# Fitting an antibody to mRNA interferase

An arginine on a loop of the target, an mRNA interferase from Pseudomonadota, meets both chains of the starting antibody Fv. All structures and binding outcomes here are predicted from computed complexes, not measured.

Target: MRRGEIWIGNLNPNRGSEIGKIRPVLILQADFLTDQGEPTIVVLPLSTQVRKSKEPLHVTIPARDRLRQACQVMPEQPRTLDRRRLADGPVTKLTLEEMSSVEKSFKAVTGLL

Starting antibody: VH: QVQLQESGPGLVKPSETLSLTCTVSGFSLPMREWHWVRQAPGKGLEWLGVIDYALKPYYNTPFTSRLTISVDTSKNQFSLKLSSVTAADTAVYYCARAKDRGLAHWGQGTLVTVSS VL: EIVLTQSPDFQSVTPKEKVTITCRASQSVGKNLHWYQQKPDQSPKLLIKHASTLESGIPSRFSGSGSGTDFTLTINSLEAEDAATYYCQQSSSSLLTFGQGTKLEIK

Numbering is sequential along each chain, with no antibody scheme applied. That arginine is target Arg68, which, like nearby Arg66, forms a salt bridge with heavy-chain Glu33. The target also offers the acidic Asp65 and Asp88, and a nonpolar strand surface of Ile8, Ile22 and Pro24. Each step modifies the best design so far, and only improvements are kept.

## Step 1: light-chain Asn32Gln/Ser91Arg/Ser93Glu

Would these substitutions make the binder better?

Prediction: Probably not; it looks far worse. Light-chain Asn32 originally hydrogen-bonds to target Asp65, which both serines graze. The variant cannot be placed reliably on the target. The longer side chains may crowd this spot, but none can be blamed individually.

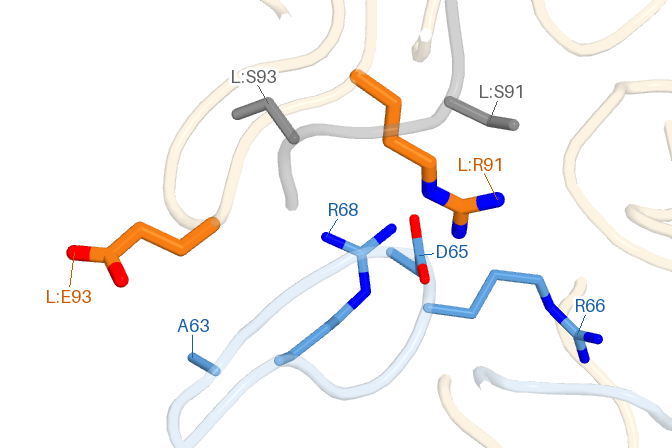
Light-chain Ser91Arg/Ser93Glu is shown near target Asp65, Arg66 and Arg68, with old side chains gray, new ones orange and target residues blue. Here and below, any dashes link polar atoms that lie close in one sampled model; the text counts only contacts that most of the models share.

## Step 2: heavy-chain Met31Thr/Lys99Asn/Arg101Asn

True or false: this variant binds less well than the best design so far.

Prediction: True, modelled binding is far poorer. Beforehand, heavy-chain Met31 lies against target Ile8 and Ile22, Lys99 against target Asp88, and Arg101 forms a salt bridge with target Asp65. Shortening all three leaves no trustworthy binding arrangement, so their separate costs are unknown.

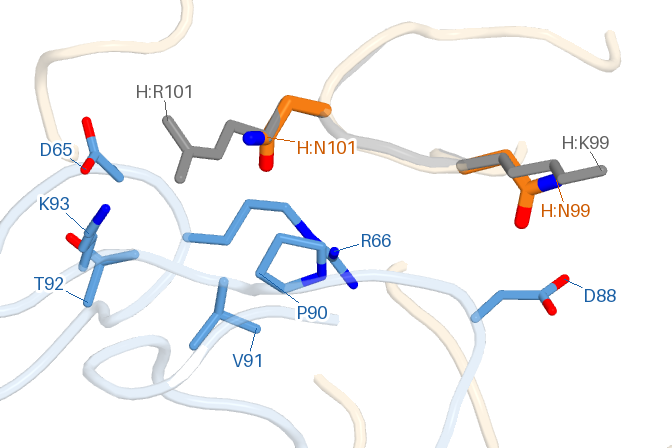
Heavy-chain Lys99Asn/Arg101Asn is overlaid on the earlier pose, near target Asp65, Arg66 and Asp88.

## Step 3: heavy-chain Met31Gly

Where does this variant land relative to the best design so far?

Prediction: About on par, so it is not kept. Glycine only brushes target Ile8, Ile22 and Ala87, where methionine rests closely. Heavy-chain Asp100 gains a backbone hydrogen bond with target Asp88, which may offset the loss.

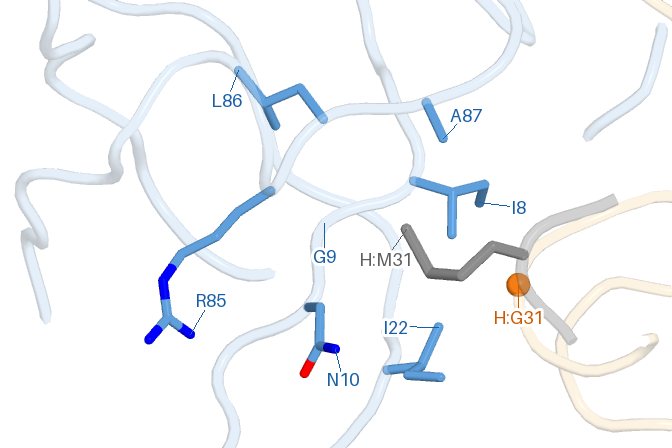
Heavy-chain Met31Gly is shown with target Ile8, Ile22 and Ala87.

## Step 4: heavy-chain Tyr53Ile and light-chain Ser92Lys/Ser93Tyr

Before this variant goes on an order sheet, does it hurt binding?

Prediction: Yes, expected binding suffers greatly. Heavy-chain Tyr53 originally covers the target's nonpolar strands, while light-chain Ser92 hydrogen-bonds to target Asp65 and Ser93 skims it. The variant's position is uncertain, and this step cannot separate the substitutions' effects.

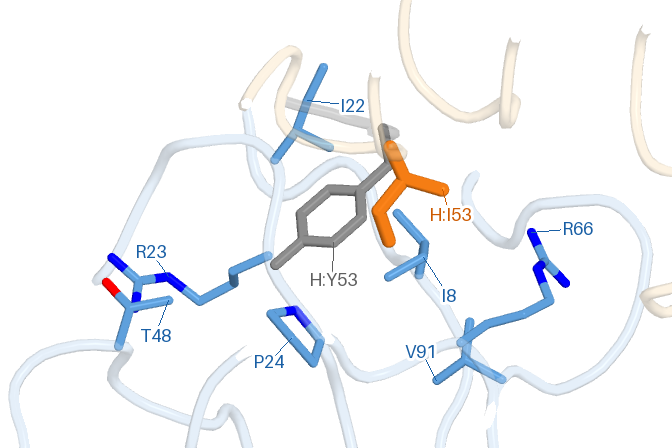
Heavy-chain Tyr53Ile is overlaid on the earlier pose, near target Ile8, Ile22 and Pro24.

## Step 5: heavy-chain Arg97Tyr

Would this be a move backward?

Prediction: No, more like standing still. A salt bridge to target Asp88 becomes a hydrogen bond, suggesting that a neutral polar partner suffices here. Arginine stays.

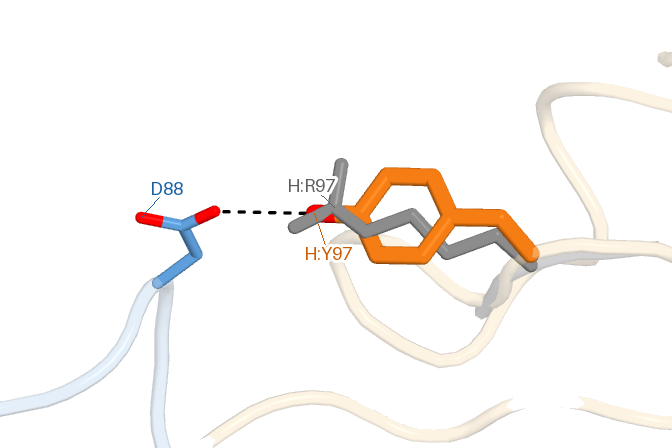
Heavy-chain Arg97Tyr is shown with target Asp88.

## Step 6: light-chain Ser92Asn

Is this variant a stronger binder?

Prediction: No, it is expected to bind about as well. The hydrogen bond to target Asp65 joins backbone to backbone, which probably explains why it survives. Heavy-chain Met31 also reaches target Leu86, without evident benefit. Serine stays.

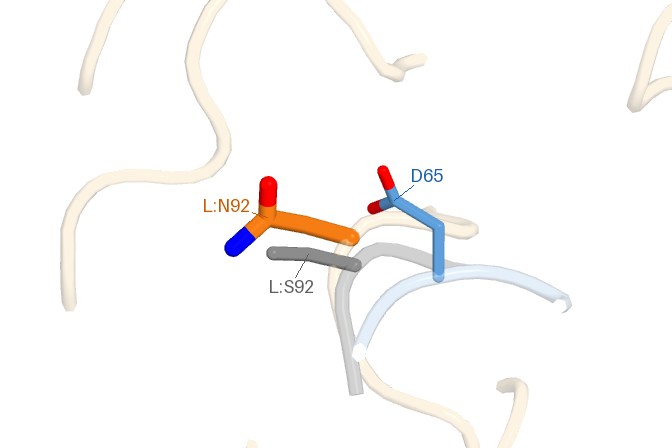
Light-chain Ser92Asn is shown with target Asp65.

## Step 7: heavy-chain Met31Tyr/Val50Glu/Tyr53Trp

Would this combination improve the binder?

Prediction: Probably not; it looks much worse. Heavy-chain Met31 and Tyr53 share target Ile8 and Ile22, and Val50 touches target Arg68. The variant has no dependable fit. Larger rings may crowd the strands, or glutamate may sit poorly beside heavy-chain Glu33, but neither idea is tested alone.

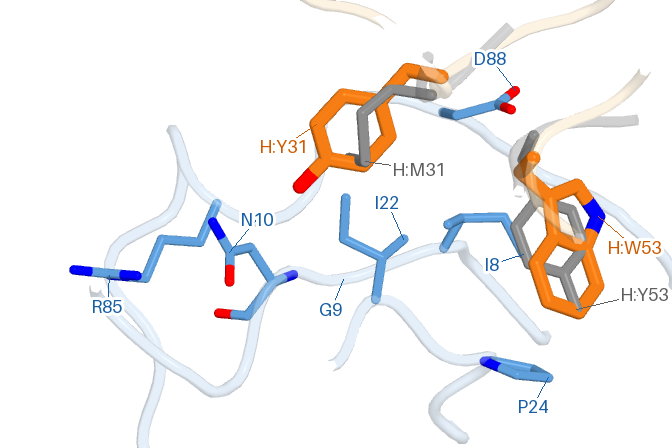
Heavy-chain Met31Tyr/Tyr53Trp is shown with target Ile8, Ile22 and Pro24.

## Step 8: heavy-chain Arg101Phe

True or false: this substitution weakens binding relative to the best design so far.

Prediction: False; modelled binding improves, and Phe101 is carried forward. The arginine's salt bridge with target Asp65 gives way to a ring lying against target Pro90 and Thr92. Heavy-chain Asp100 also gains contact with target Pro90 and a backbone hydrogen bond to target Arg66. Burying nonpolar surface plausibly repays the lost charge pair.

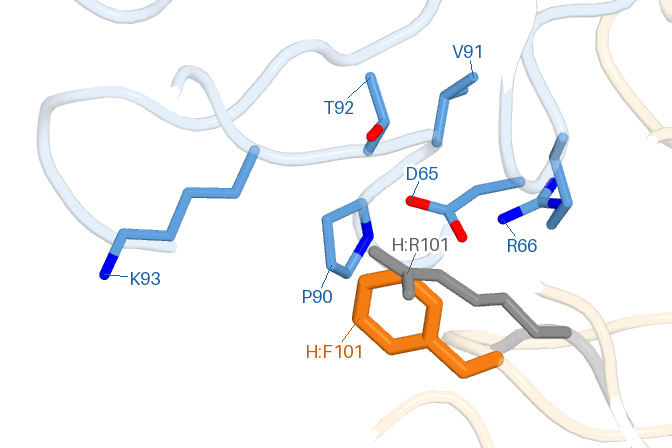
Heavy-chain Arg101Phe is shown with target Asp65, Pro90 and Thr92.

## Step 9: heavy-chain Pro30Ile

Where does this variant stand against the best design so far?

Prediction: Above it, so Ile30 is kept. Proline grazes target Ile22, whereas isoleucine makes no lasting target contact. Nearby heavy-chain Arg32, however, gains a salt bridge to target Asp88. Removing proline's backbone constraint may let the loop position that arginine better.

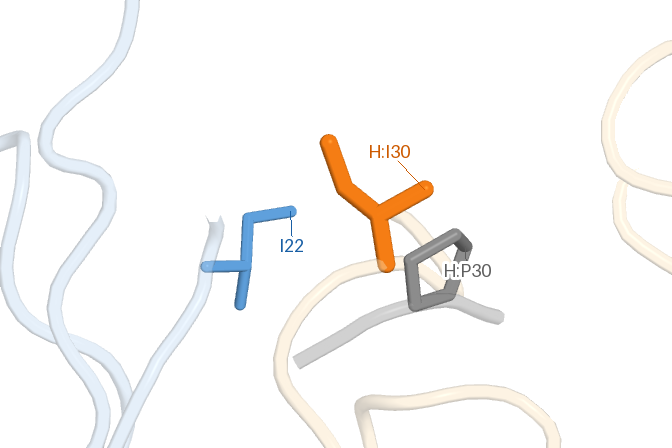
Heavy-chain Pro30Ile is shown with target Ile22.

## Step 10: heavy-chain Asp52Trp

Before ordering this one, should we expect it to harm binding?

Prediction: Yes, computed binding suffers badly. The aspartate has no persistent target contact, so lost contacts do not explain why the variant cannot be placed with confidence. Tryptophan may simply be too bulky beside heavy-chain Tyr53.

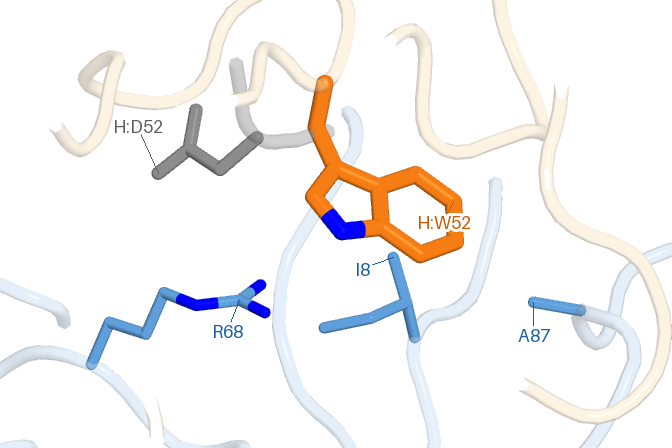
Heavy-chain Asp52Trp is shown with target Ile8, Arg68 and Ala87.

## Step 11: heavy-chain Tyr53Ile

Would this substitution alone set the binder back?

Prediction: Yes, modelled binding worsens sharply. Tyrosine rests on target Ile8, Ile22 and Pro24; with isoleucine, no convincing complex emerges. Nonpolar character alone seems insufficient, and the ring's reach and flat shape probably matter. This substitution could account for step 4.

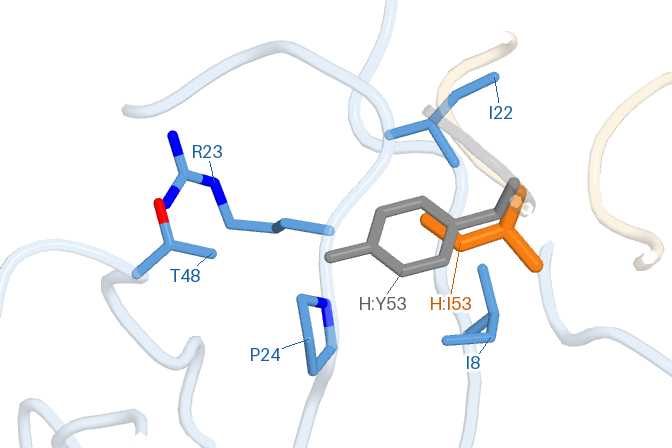
Heavy-chain Tyr53Ile is shown with target Ile8, Ile22 and Pro24.

## Step 12: heavy-chain Ala98Glu

Does this variant bind more strongly?

Prediction: No, it is expected to be weaker. Glutamate keeps alanine's contact with target Arg66 and adds salt bridges to target Arg66 and Arg68, but heavy-chain Glu33 loses its close fit against the former. The two acids may compete for the same arginines, and stripping water from another charge is costly.

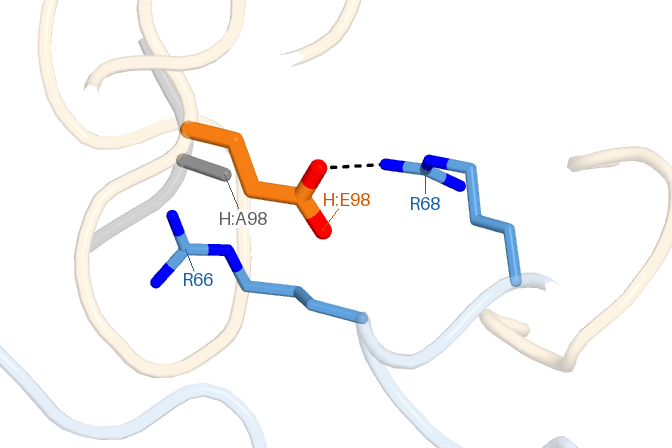
Heavy-chain Ala98Glu is shown with target Arg66 and Arg68.

## Step 13: heavy-chain Met31Gly/Ala54Asp/Lys99Tyr

Would these substitutions make a better binder?

Prediction: Probably, yes, and all three are carried forward. Glycine gives up close contact with the target's strands. Aspartate hydrogen-bonds to target Gln69, where alanine has no steady partner, and tyrosine leans on target Asp88, which lysine by now only skims.

Elsewhere, heavy-chain Asp52 gains a salt bridge to target Arg68, heavy-chain Arg32 meets target Ala87, and heavy-chain Asp100 bonds to the backbone of target Asp88. That last bond also appears with glycine alone in step 3, an even trade, so no single substitution can claim the improvement.

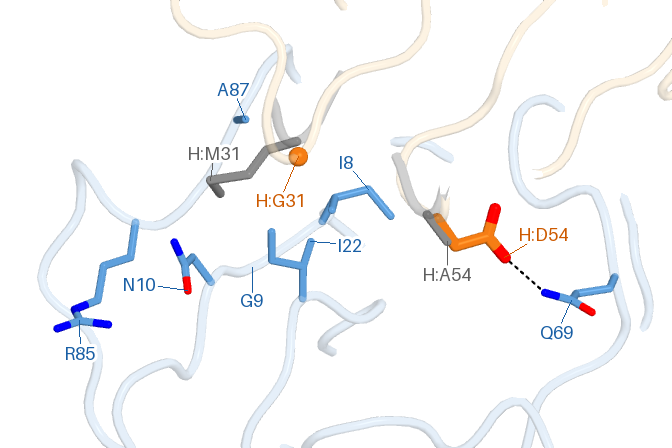
Heavy-chain Met31Gly/Ala54Asp is shown with target Ile8, Ile22, Gln69 and Ala87.

## Step 14: heavy-chain Arg32Thr/Tyr58Asp/Ala98Val

True or false: this variant no longer matches the best design so far.

Prediction: True, it is expected to bind far less well. The replaced arginine, tyrosine and alanine contact target Asp88, Arg68 and Arg66, respectively. Changing them together leaves the complex poorly defined, and any of them could contribute.

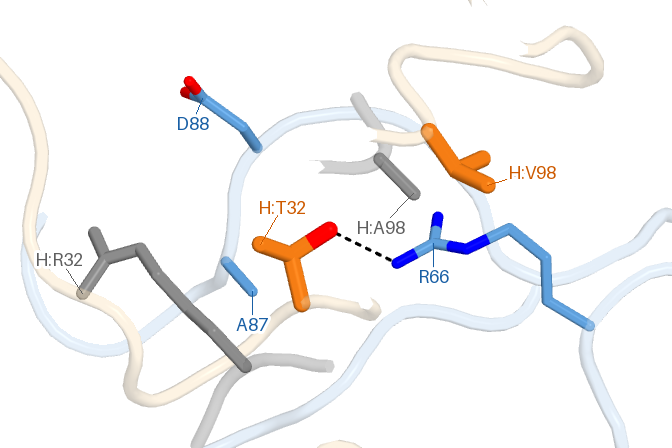
Heavy-chain Arg32Thr/Ala98Val is shown with target Arg66, Ala87 and Asp88.

## Step 15: heavy-chain Arg32Tyr

Where does this variant land beside the best design so far?

Prediction: Far below it. Arginine touches target Ala87 and pairs with target Asp88, while tyrosine holds no steady contact. Heavy-chain Asp100 also loses its backbone hydrogen bond to target Arg66. Unlike at heavy-chain position 97, tyrosine apparently cannot stand in for the charge.

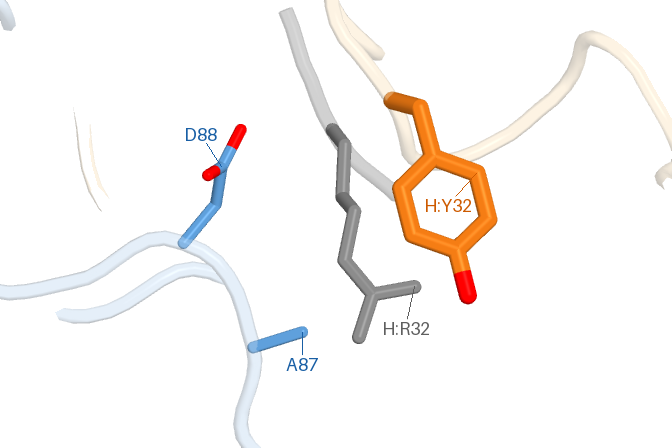
Heavy-chain Arg32Tyr is shown with target Ala87 and Asp88.

## Step 16: heavy-chain Glu33Tyr/Asp52Trp and light-chain Asn32Tyr

Before this combination is ordered, does it hurt binding?

Prediction: Yes, predicted binding suffers severely. Bulky rings replace heavy-chain Glu33, paired with target Arg66 and Arg68; heavy-chain Asp52, paired with target Arg68; and light-chain Asn32, bonded to target Asp65. No reliable arrangement remains. Asp52Trp is very damaging alone in step 10, so the cost of the others is unclear.

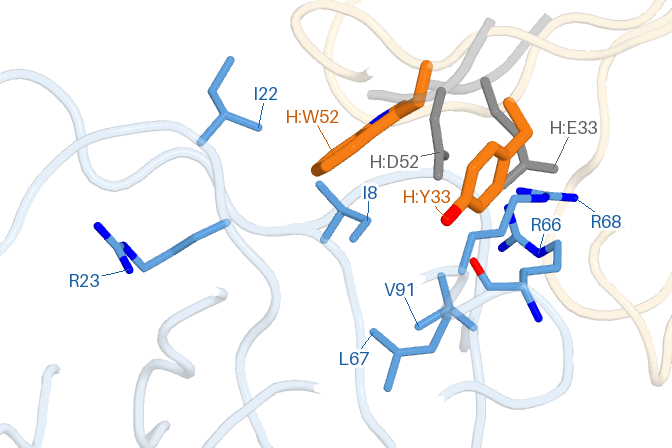
Heavy-chain Glu33Tyr/Asp52Trp is overlaid on the earlier pose, near target Arg66 and Arg68.

## The resulting design

The best design overall comes from step 13 and carries heavy-chain Pro30Ile/Met31Gly/Ala54Asp/Lys99Tyr/Arg101Phe, with the light chain unchanged. It is predicted to bind far better than the start, through a confidently modelled interface.

Final antibody: VH: QVQLQESGPGLVKPSETLSLTCTVSGFSLIGREWHWVRQAPGKGLEWLGVIDYDLKPYYNTPFTSRLTISVDTSKNQFSLKLSSVTAADTAVYYCARAYDFGLAHWGQGTLVTVSS VL: EIVLTQSPDFQSVTPKEKVTITCRASQSVGKNLHWYQQKPDQSPKLLIKHASTLESGIPSRFSGSGSGTDFTLTINSLEAEDAATYYCQQSSSSLLTFGQGTKLEIK

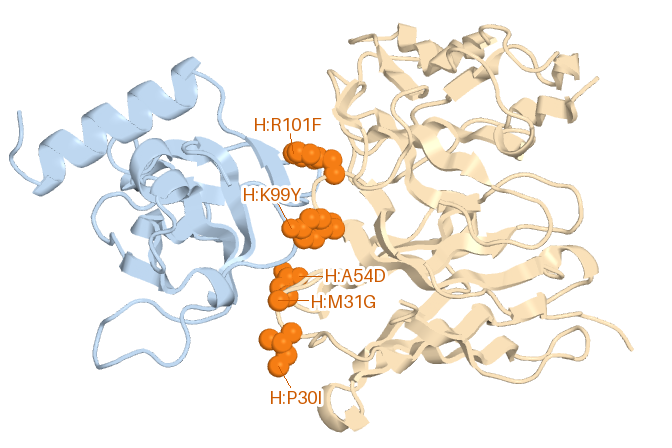
The whole final complex shows the target in pale blue and the binder in pale orange, with side chains that differ from the start as orange spheres.

## What this target wants from a binder

The predictions favor carefully placed charges: acids at heavy-chain 33 and 52 facing the target's Arg66 and Arg68 loop, and arginine at heavy-chain 32 facing target Asp88. Heavy-chain 97 can meet that same aspartate with arginine or tyrosine, while light-chain Asn32 and the backbone of Ser92 hold target Asp65.

They also favor aromatic rings on nonpolar surfaces, with heavy-chain Tyr53 over target Ile8, Ile22 and Pro24, and heavy-chain Phe101 along target Pro90 to Thr92. Isoleucine is preferred to proline at heavy-chain 30, and heavy-chain Gly31, Asp54 and Tyr99 are favored as a set.

On the heavy chain, the predictions argue against tryptophan at 52, isoleucine at 53, tyrosine at 32 and an extra glutamate at 98, even though that glutamate makes salt bridges of its own.